# Replacements in a minibinder against flavin reductase

The target is flavin reductase from Actinoplanes.

Target sequence: MDSATSAGAHRAVRPSWDCEDCAEPWPCPERKARLLSERPFDRLALLLFLSGFLTEAIDDFARHGVGTVPDLYNRFLGWALRVTSDS

Starting binder sequence: MKKSDKEEIIEKLVKAAKEYEKTGDMAKFFRRLMSLFSKKFKRILMKYFRKNKEILRRWGFNMKRAGLLDIGDDASDEEILKAMEEFIKNN

All structures and outcomes described here are computed predictions, and none has been tested by experiment.

## V14A and F30Y

Q: What happens when the starting binder takes V14A in helix 1 and F30Y in helix 2?

A: Computed binding goes up, and this variant becomes the best design so far. V14 rested against the target's Y73 and L81, whereas the smaller A14 reaches only L81. Y30 grazes target T55, where F30 had no lasting contact. Elsewhere, binder E7 gains a salt bridge to target R43, and binder L13 meets target L48. Helix 1 may settle more comfortably, but either replacement could be responsible.

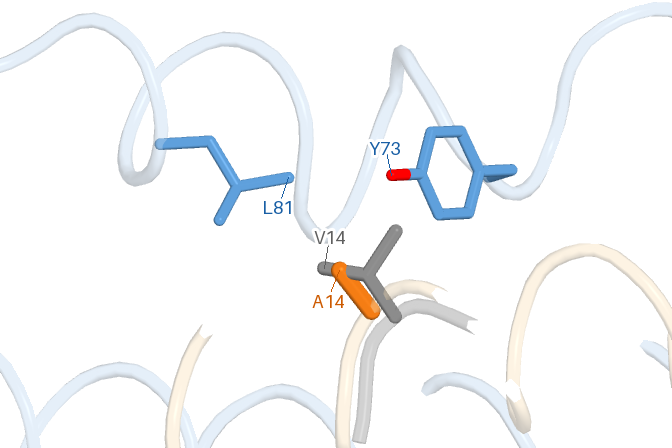
V14A beside target Y73 and L81, with the old side chain in gray, the new one in orange and the target's residues in blue. The close-ups each come from a single predicted structure, whose polar contacts are dashed; only those that persist from model to model count as bonds in the text.

## A14L

Q: How does leucine fare at the same binder position, as A14L?

A: The variant is predicted to bind more weakly, so A14 stays. Leucine touches the target's Y73 and L77 as well as L81, yet binder E7 loses its salt bridge and binder L13 parts from target L48. A likely reading is that the extra bulk nudges helix 1 away, so that local gains are paid for farther along the helix.

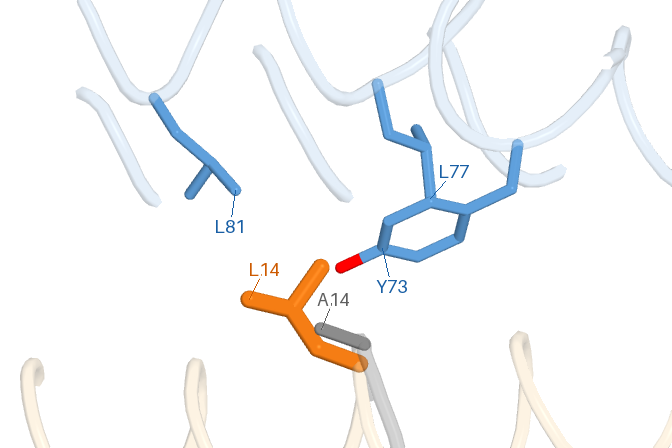
A14L with target Y73, L77 and L81.

## A17I and I55R

Q: Suppose the binder receives A17I in helix 1 and I55R in helix 4. What follows?

A: The pair comes out far behind in the prediction and is dropped. Before, A17 sat against target Y73, and I55 against target L48 and F49. The variant cannot be placed reliably on the target, so there are no new contacts to interpret. A charge on that hydrophobic patch and crowding at position 17 are both plausible causes.

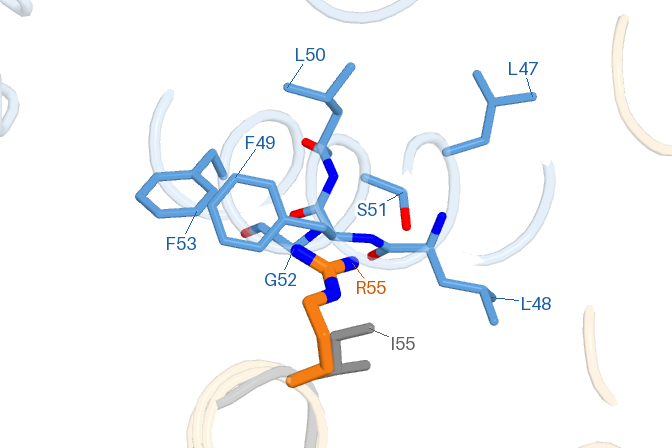
I55R, with the variant laid onto the earlier design's pose, beside target residues L47 through F53.

## K18R and I44F

Q: What do K18R in helix 1 and I44F in helix 3 do together?

A: Computed binding falls sharply, and neither is kept. R18 leans on target Y73 as the lysine did, while position 44 trades a faint touch on target L44 for one on L48. Binder F41 now reaches target L44, but binder Y48 loses its hydrogen bond and packing with target D42, and binder L13 leaves target L48. The new ring may rearrange its neighbors, although its effect cannot be separated from that of K18R.

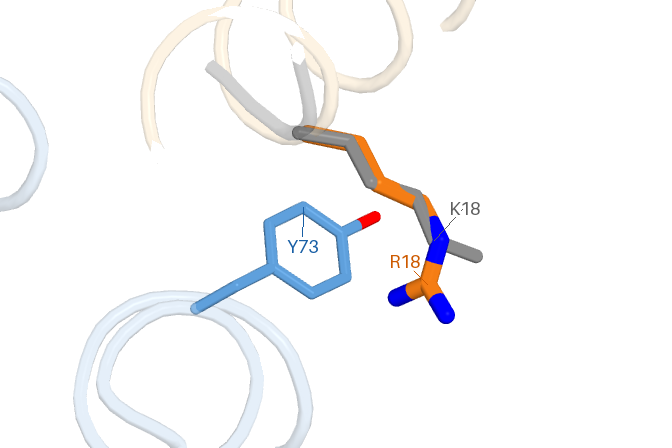
K18R next to target Y73.

## I44V

Q: And if binder position 44 alone is changed, by I44V?

A: The prediction is essentially unchanged, and I44 remains. Both side chains only brush the target's L44, which suggests that the extra methyl group of isoleucine does little for the interface.

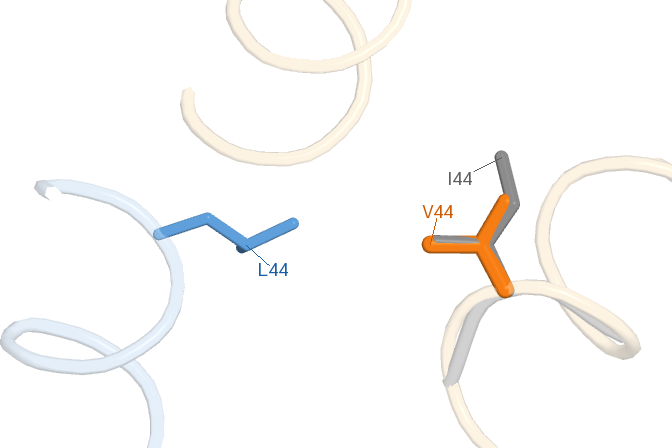
I44V near target L44.

## L13M and R58Y

Q: Where does the binder stand with L13M in helix 1 and R58Y in helix 4?

A: It is predicted to bind much more weakly, and the variant is set aside. M13 keeps the leucine's contacts with target L47 and L48. Y58 still lies against target F53 and E56, but gives up the arginine's contact with G52 and its salt bridge to E56. Binder R65 pairs with E56 instead, and binder M26 slips off target D59. Losing the charge at position 58 is a reasonable suspect, though methionine may contribute.

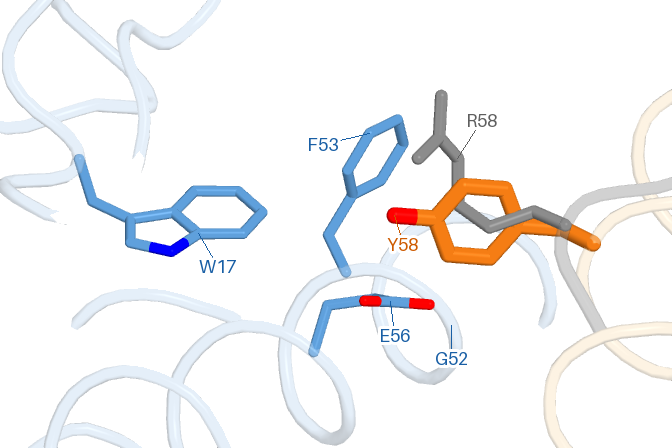
R58Y among target W17, G52, F53 and E56.

## E21N

Q: What is the effect of E21N in the binder's helix 1?

A: This replacement is computed to be favorable and is carried forward. E21 made hydrogen bonds to the backbone of target D71, L72 and Y73. N21 bonds to the backbone of P70, L72 and Y73, keeps the packing against Y73 and adds target I58. An amide can both donate and accept hydrogen bonds, and it brings no negative charge toward target D71, which probably suits this stretch of exposed backbone. The gain comes even though binder N62 loses a hydrogen bond to target E56.

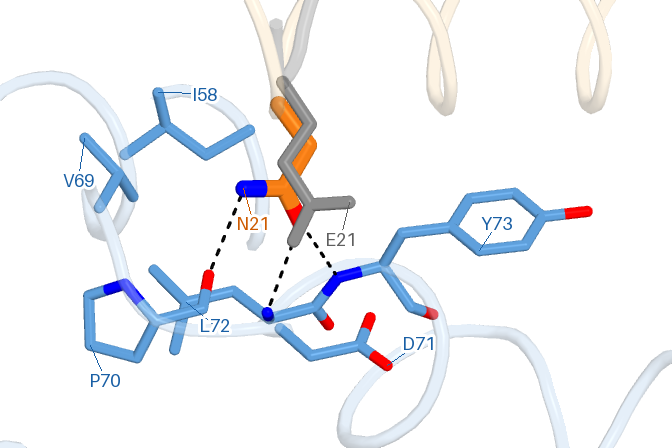
E21N with target I58 and the stretch from V69 to Y73.

## K6R and E54D

Q: K6R in helix 1 and E54D in helix 4 both preserve charge. How does the binder respond?

A: Computed binding holds about level, so the best design so far is unchanged. R6 forms the same salt bridge to target D42 as K6, while the shorter D54 retains only a glancing contact with target F49. Binder M1 gains target L44 and binder N62 regains its bond to target E56, but binder L13 loses target L48. These shifts may simply cancel.

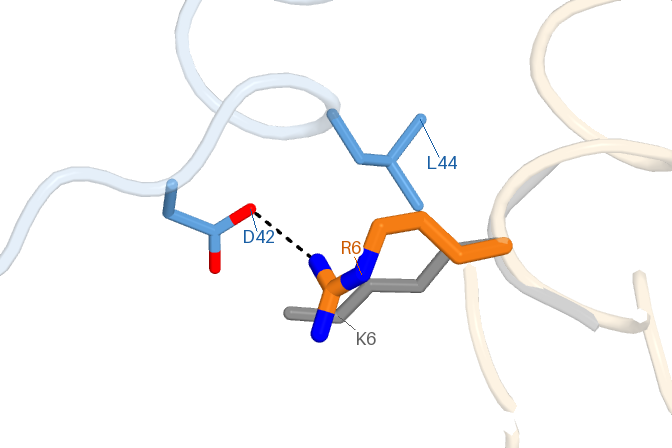
K6R beside target D42 and L44.

## R65F

Q: What comes of R65F in the binder's helix 4?

A: It is computed to be strongly unfavorable, and R65 is retained. The arginine lies near the target's positive R14 and R63, but also forms a salt bridge with D59. Phenylalanine finds no stable partner, and the binder shifts, with its E7, L13 and A14 losing target R43, L48 and Y73 respectively. The salt bridge apparently helps to position the whole binder, and seems worth more than relief from the nearby like charges.

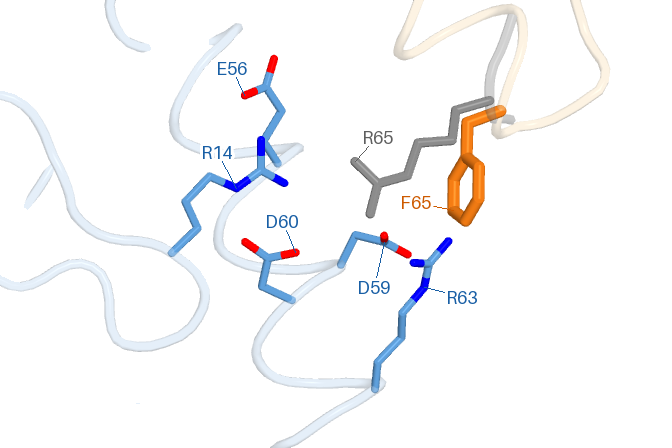
R65F with target R14, E56, D59, D60 and R63.

## N21E and N62L

Q: Take N21E in helix 1 together with N62L in helix 4. What is the result?

A: Computed binding drops a long way, and both asparagines stay. E21 touches target Y73 but makes none of the backbone hydrogen bonds of N21. L62 rests on target G52 and E56, yet cannot reproduce the bonds from N62 to the G52 backbone and to T55. Binder R58 also loses its packing against E56. Glutamate has already trailed asparagine at position 21, and the loss of hydrogen bonds at position 62 probably adds to the cost.

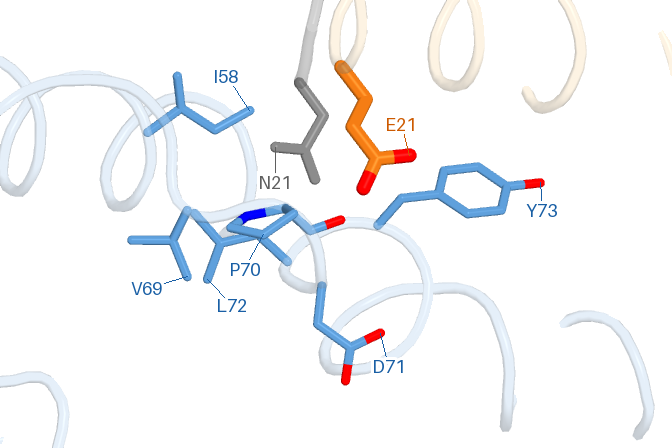
N21E beside target I58, P70, D71, L72 and Y73.

## N62D

Q: How does the binder do with N62D alone?

A: This variant lands far behind in the prediction and is discarded. Aspartate keeps the hydrogen bond to target T55 but loses the one to the G52 backbone, and it places a negative charge beside target E56. Binder A14 also loses touch with target Y73. Since the side chain's shape hardly changes, the missing donor and the repulsion are the likely explanation.

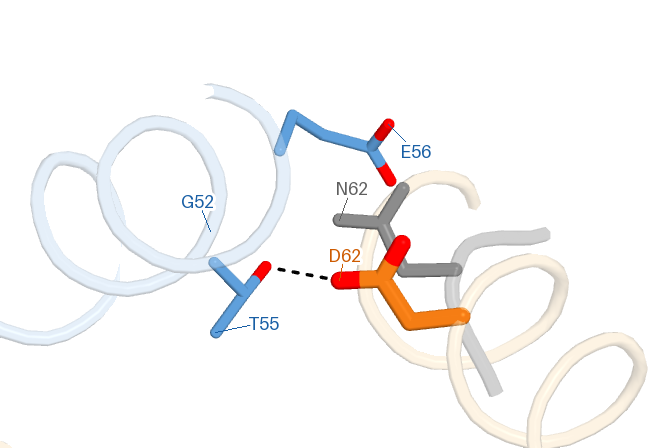
N62D with target G52, T55 and E56.

## Y20F and E54R

Q: What about Y20F in helix 1 combined with E54R in helix 4?

A: Predicted binding is about the same, and neither replacement is adopted. F20 lies against target T55 and I58 as tyrosine did, without the hydrogen bond to the T55 backbone. R54 contacts target F49 despite the reversed charge, and binder N62 picks up a bond to target E56. Unless opposing effects are hidden here, neither the hydroxyl at position 20 nor the charge at position 54 matters much.

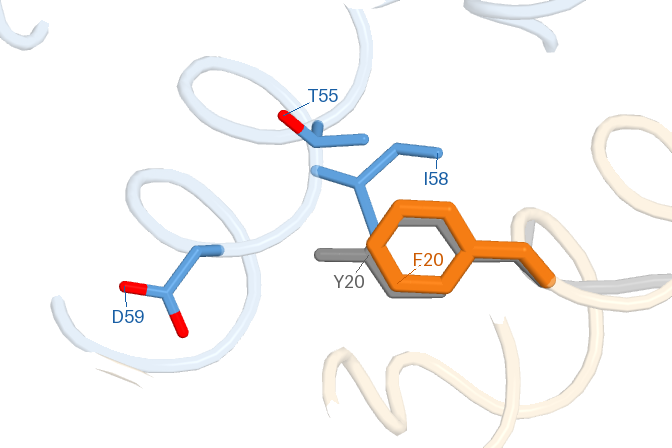
Y20F near target T55, I58 and D59.

## Y20W

Q: Which way does Y20W move the prediction?

A: Computed binding goes down, so tryptophan is not kept. W20 adds target L54 to the contacts with T55 and I58, but lacks the bond to the T55 backbone. Next door, binder N21 loses its hydrogen bonds to the backbone of target P70 and L72, and binder A14 leaves target Y73. The larger ring seems to gain its own contact at its neighbor's expense.

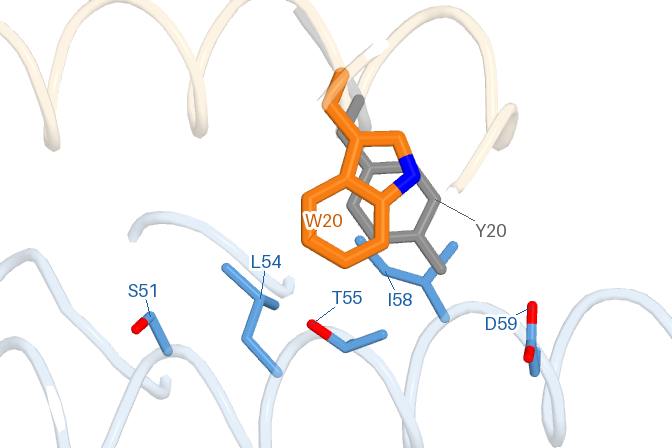
Y20W among target S51, L54, T55, I58 and D59.

## Y20A and G72P

Q: Now consider Y20A in helix 1 with G72P in a binder loop. How do they fare?

A: The variant is predicted to bind more tightly and becomes the best design so far. A20 gives up the tyrosine's hold on target T55 and only skims I58, while position 72 has no regular contact with the target before or after. Binder Y30 now forms a hydrogen bond to T55, binder N21 nestles against target L72, and binder M1 reaches target L44. The binder also loses the E7 salt bridge, along with the packing of A14 against target L81 and of R58 against target E56. Alanine may make room for its neighbors, or proline may stiffen the loop; the pair does not tell us which.

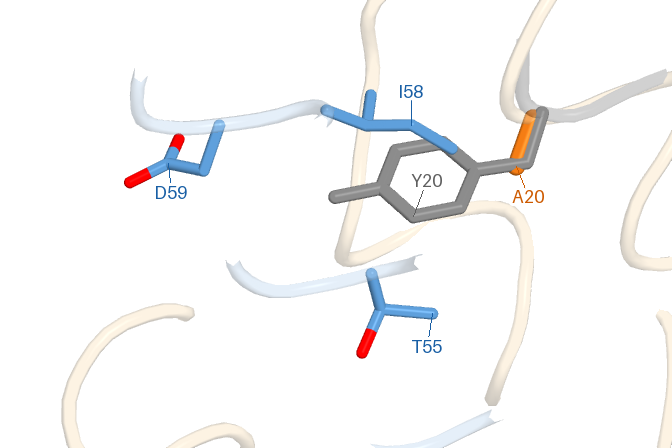
Y20A with target T55, I58 and D59.

## A20L and M26F

Q: What happens with A20L in helix 1 and M26F in helix 2?

A: Together they are computed to be unfavorable, leaving A20 and M26 in place. L20 meets target T55 and I58, and F26 keeps the methionine's contacts with T55 and D59. Some interactions return, including binder E7's salt bridge, but binder N21 loses its bond to the target P70 backbone, and binder M1 and A14 lose target L44 and Y73. Two larger side chains may crowd the area around T55.

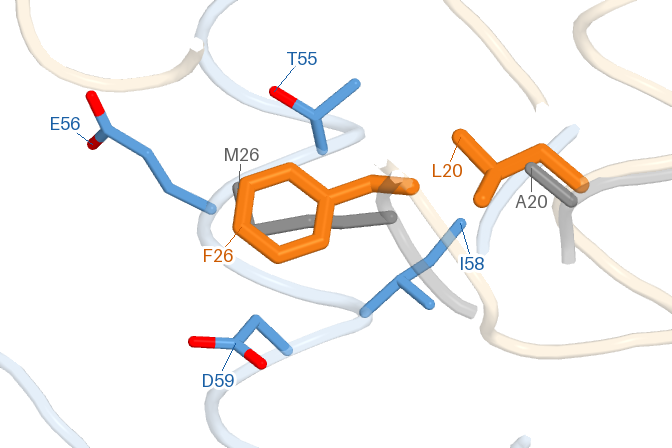
M26F and A20L beside target T55, E56, I58 and D59.

## L13E and A14V

Q: How do the adjacent helix 1 replacements L13E and A14V affect the binder?

A: They come out roughly even in the prediction and are not carried forward. E13 preserves the contacts with target L47 and L48 and adds hydrogen bonds to S51 and the L48 backbone. V14 reaches target L81 in addition to Y73. The new bonds may just repay the cost of bringing a charge among leucines.

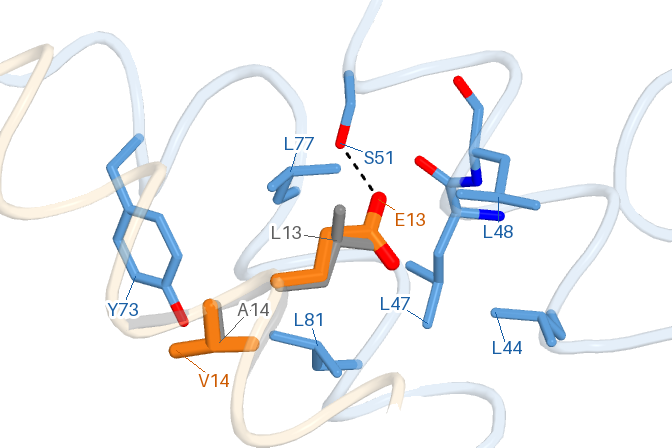
L13E and A14V with target L47, L48, S51, Y73 and L81.

## A17E

Q: What does A17E do in the binder's helix 1?

A: Computed binding scarcely moves, and A17 stays. Where alanine touched only target Y73, glutamate also lies against S51, L54 and L77 and forms a hydrogen bond to S51. Among the changes elsewhere, binder N62 gains a bond to target T55 as binder Y30 loses its own, and binder M1 and L13 lose target L44 and L48. Those losses, and the cost of stripping water from a carboxylate, could offset the gains.

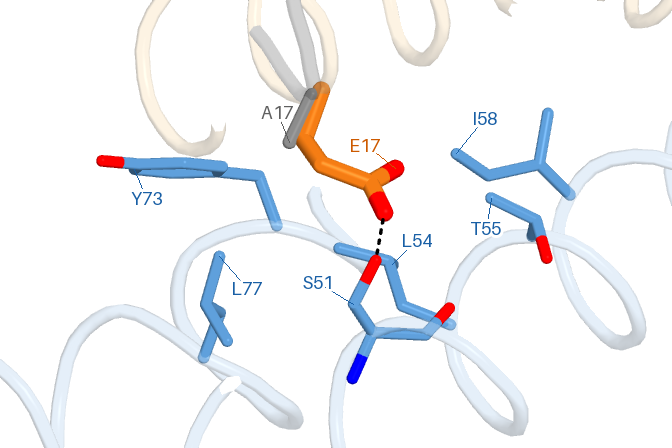
A17E among target S51, L54, Y73 and L77.

## F29Y and R58Y

Q: What is the outcome of F29Y in helix 2 paired with R58Y in helix 4?

A: The variant comes out behind in the prediction and is not kept. Y29 stays against target T55 and adds a hydrogen bond to S51. Y58 lies on target F49 and F53, but loses G52 and the salt bridge to E56, which binder R65 again takes up. Both variants containing R58Y lose ground, which points toward arginine at this position, although the replacement never appears alone.

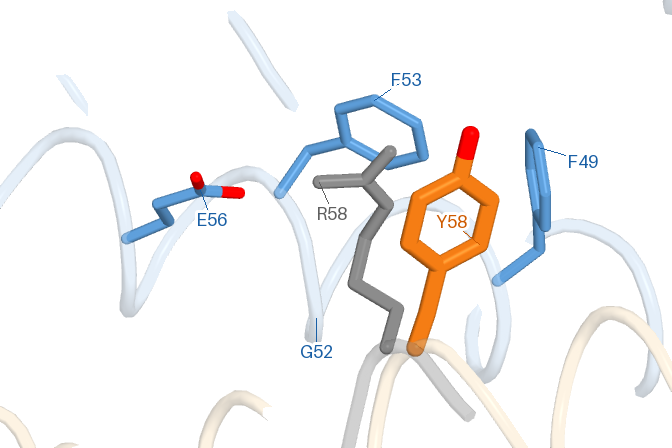
R58Y beside target F49, G52, F53 and E56.

## What this target wants from a binder

The best design overall carries V14A, Y20A, E21N, F30Y and G72P. It comes out far ahead of the start in the prediction, and its interface is modelled with confidence.

Final binder sequence: MKKSDKEEIIEKLAKAAKEANKTGDMAKFYRRLMSLFSKKFKRILMKYFRKNKEILRRWGFNMKRAGLLDIPDDASDEEILKAMEEFIKNN

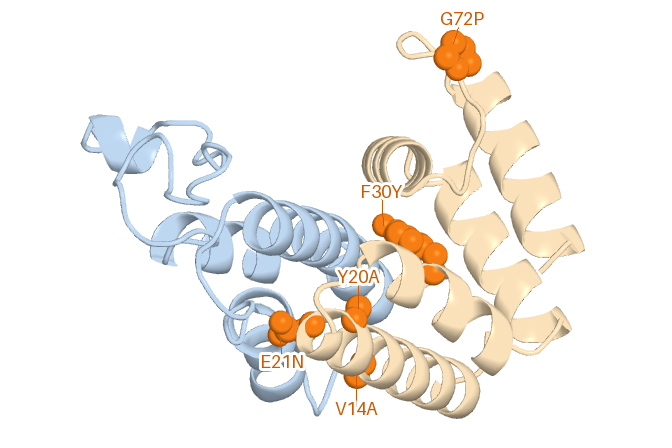
The whole final complex, with the target in pale blue, the binder in pale orange and the side chains that differ from the start as orange spheres.

The predictions favor a binder that covers the target's hydrophobic L44, L47, L48 and F49 with nonpolar and aromatic side chains, here the binder's I9, I10, L13, L45, Y48, I55 and W59. Around that patch they favor neutral amides that can bond to the target's backbone: binder N21 at P70, L72 and Y73, and binder N62 at G52. Positive side chains meet the target's acids, with binder K6 at D42, R58 at E56, and R65 at D59 and D60. The evidence is clearest for N21, N62 and R65, because each of those positions is tested by a single replacement.

Alanine serves well at binder positions 14 and 20, though both gains come in pairs, and positions 6 and 54 appear tolerant. The predictions argue against leucine at 14, tryptophan at 20, an acid at 21 or 62, and an aromatic ring in place of R65 or, less certainly, R58. On this surface, they favor side chains that leave their neighbors' hydrogen bonds and salt bridges intact over bulky ones that merely touch more of the target.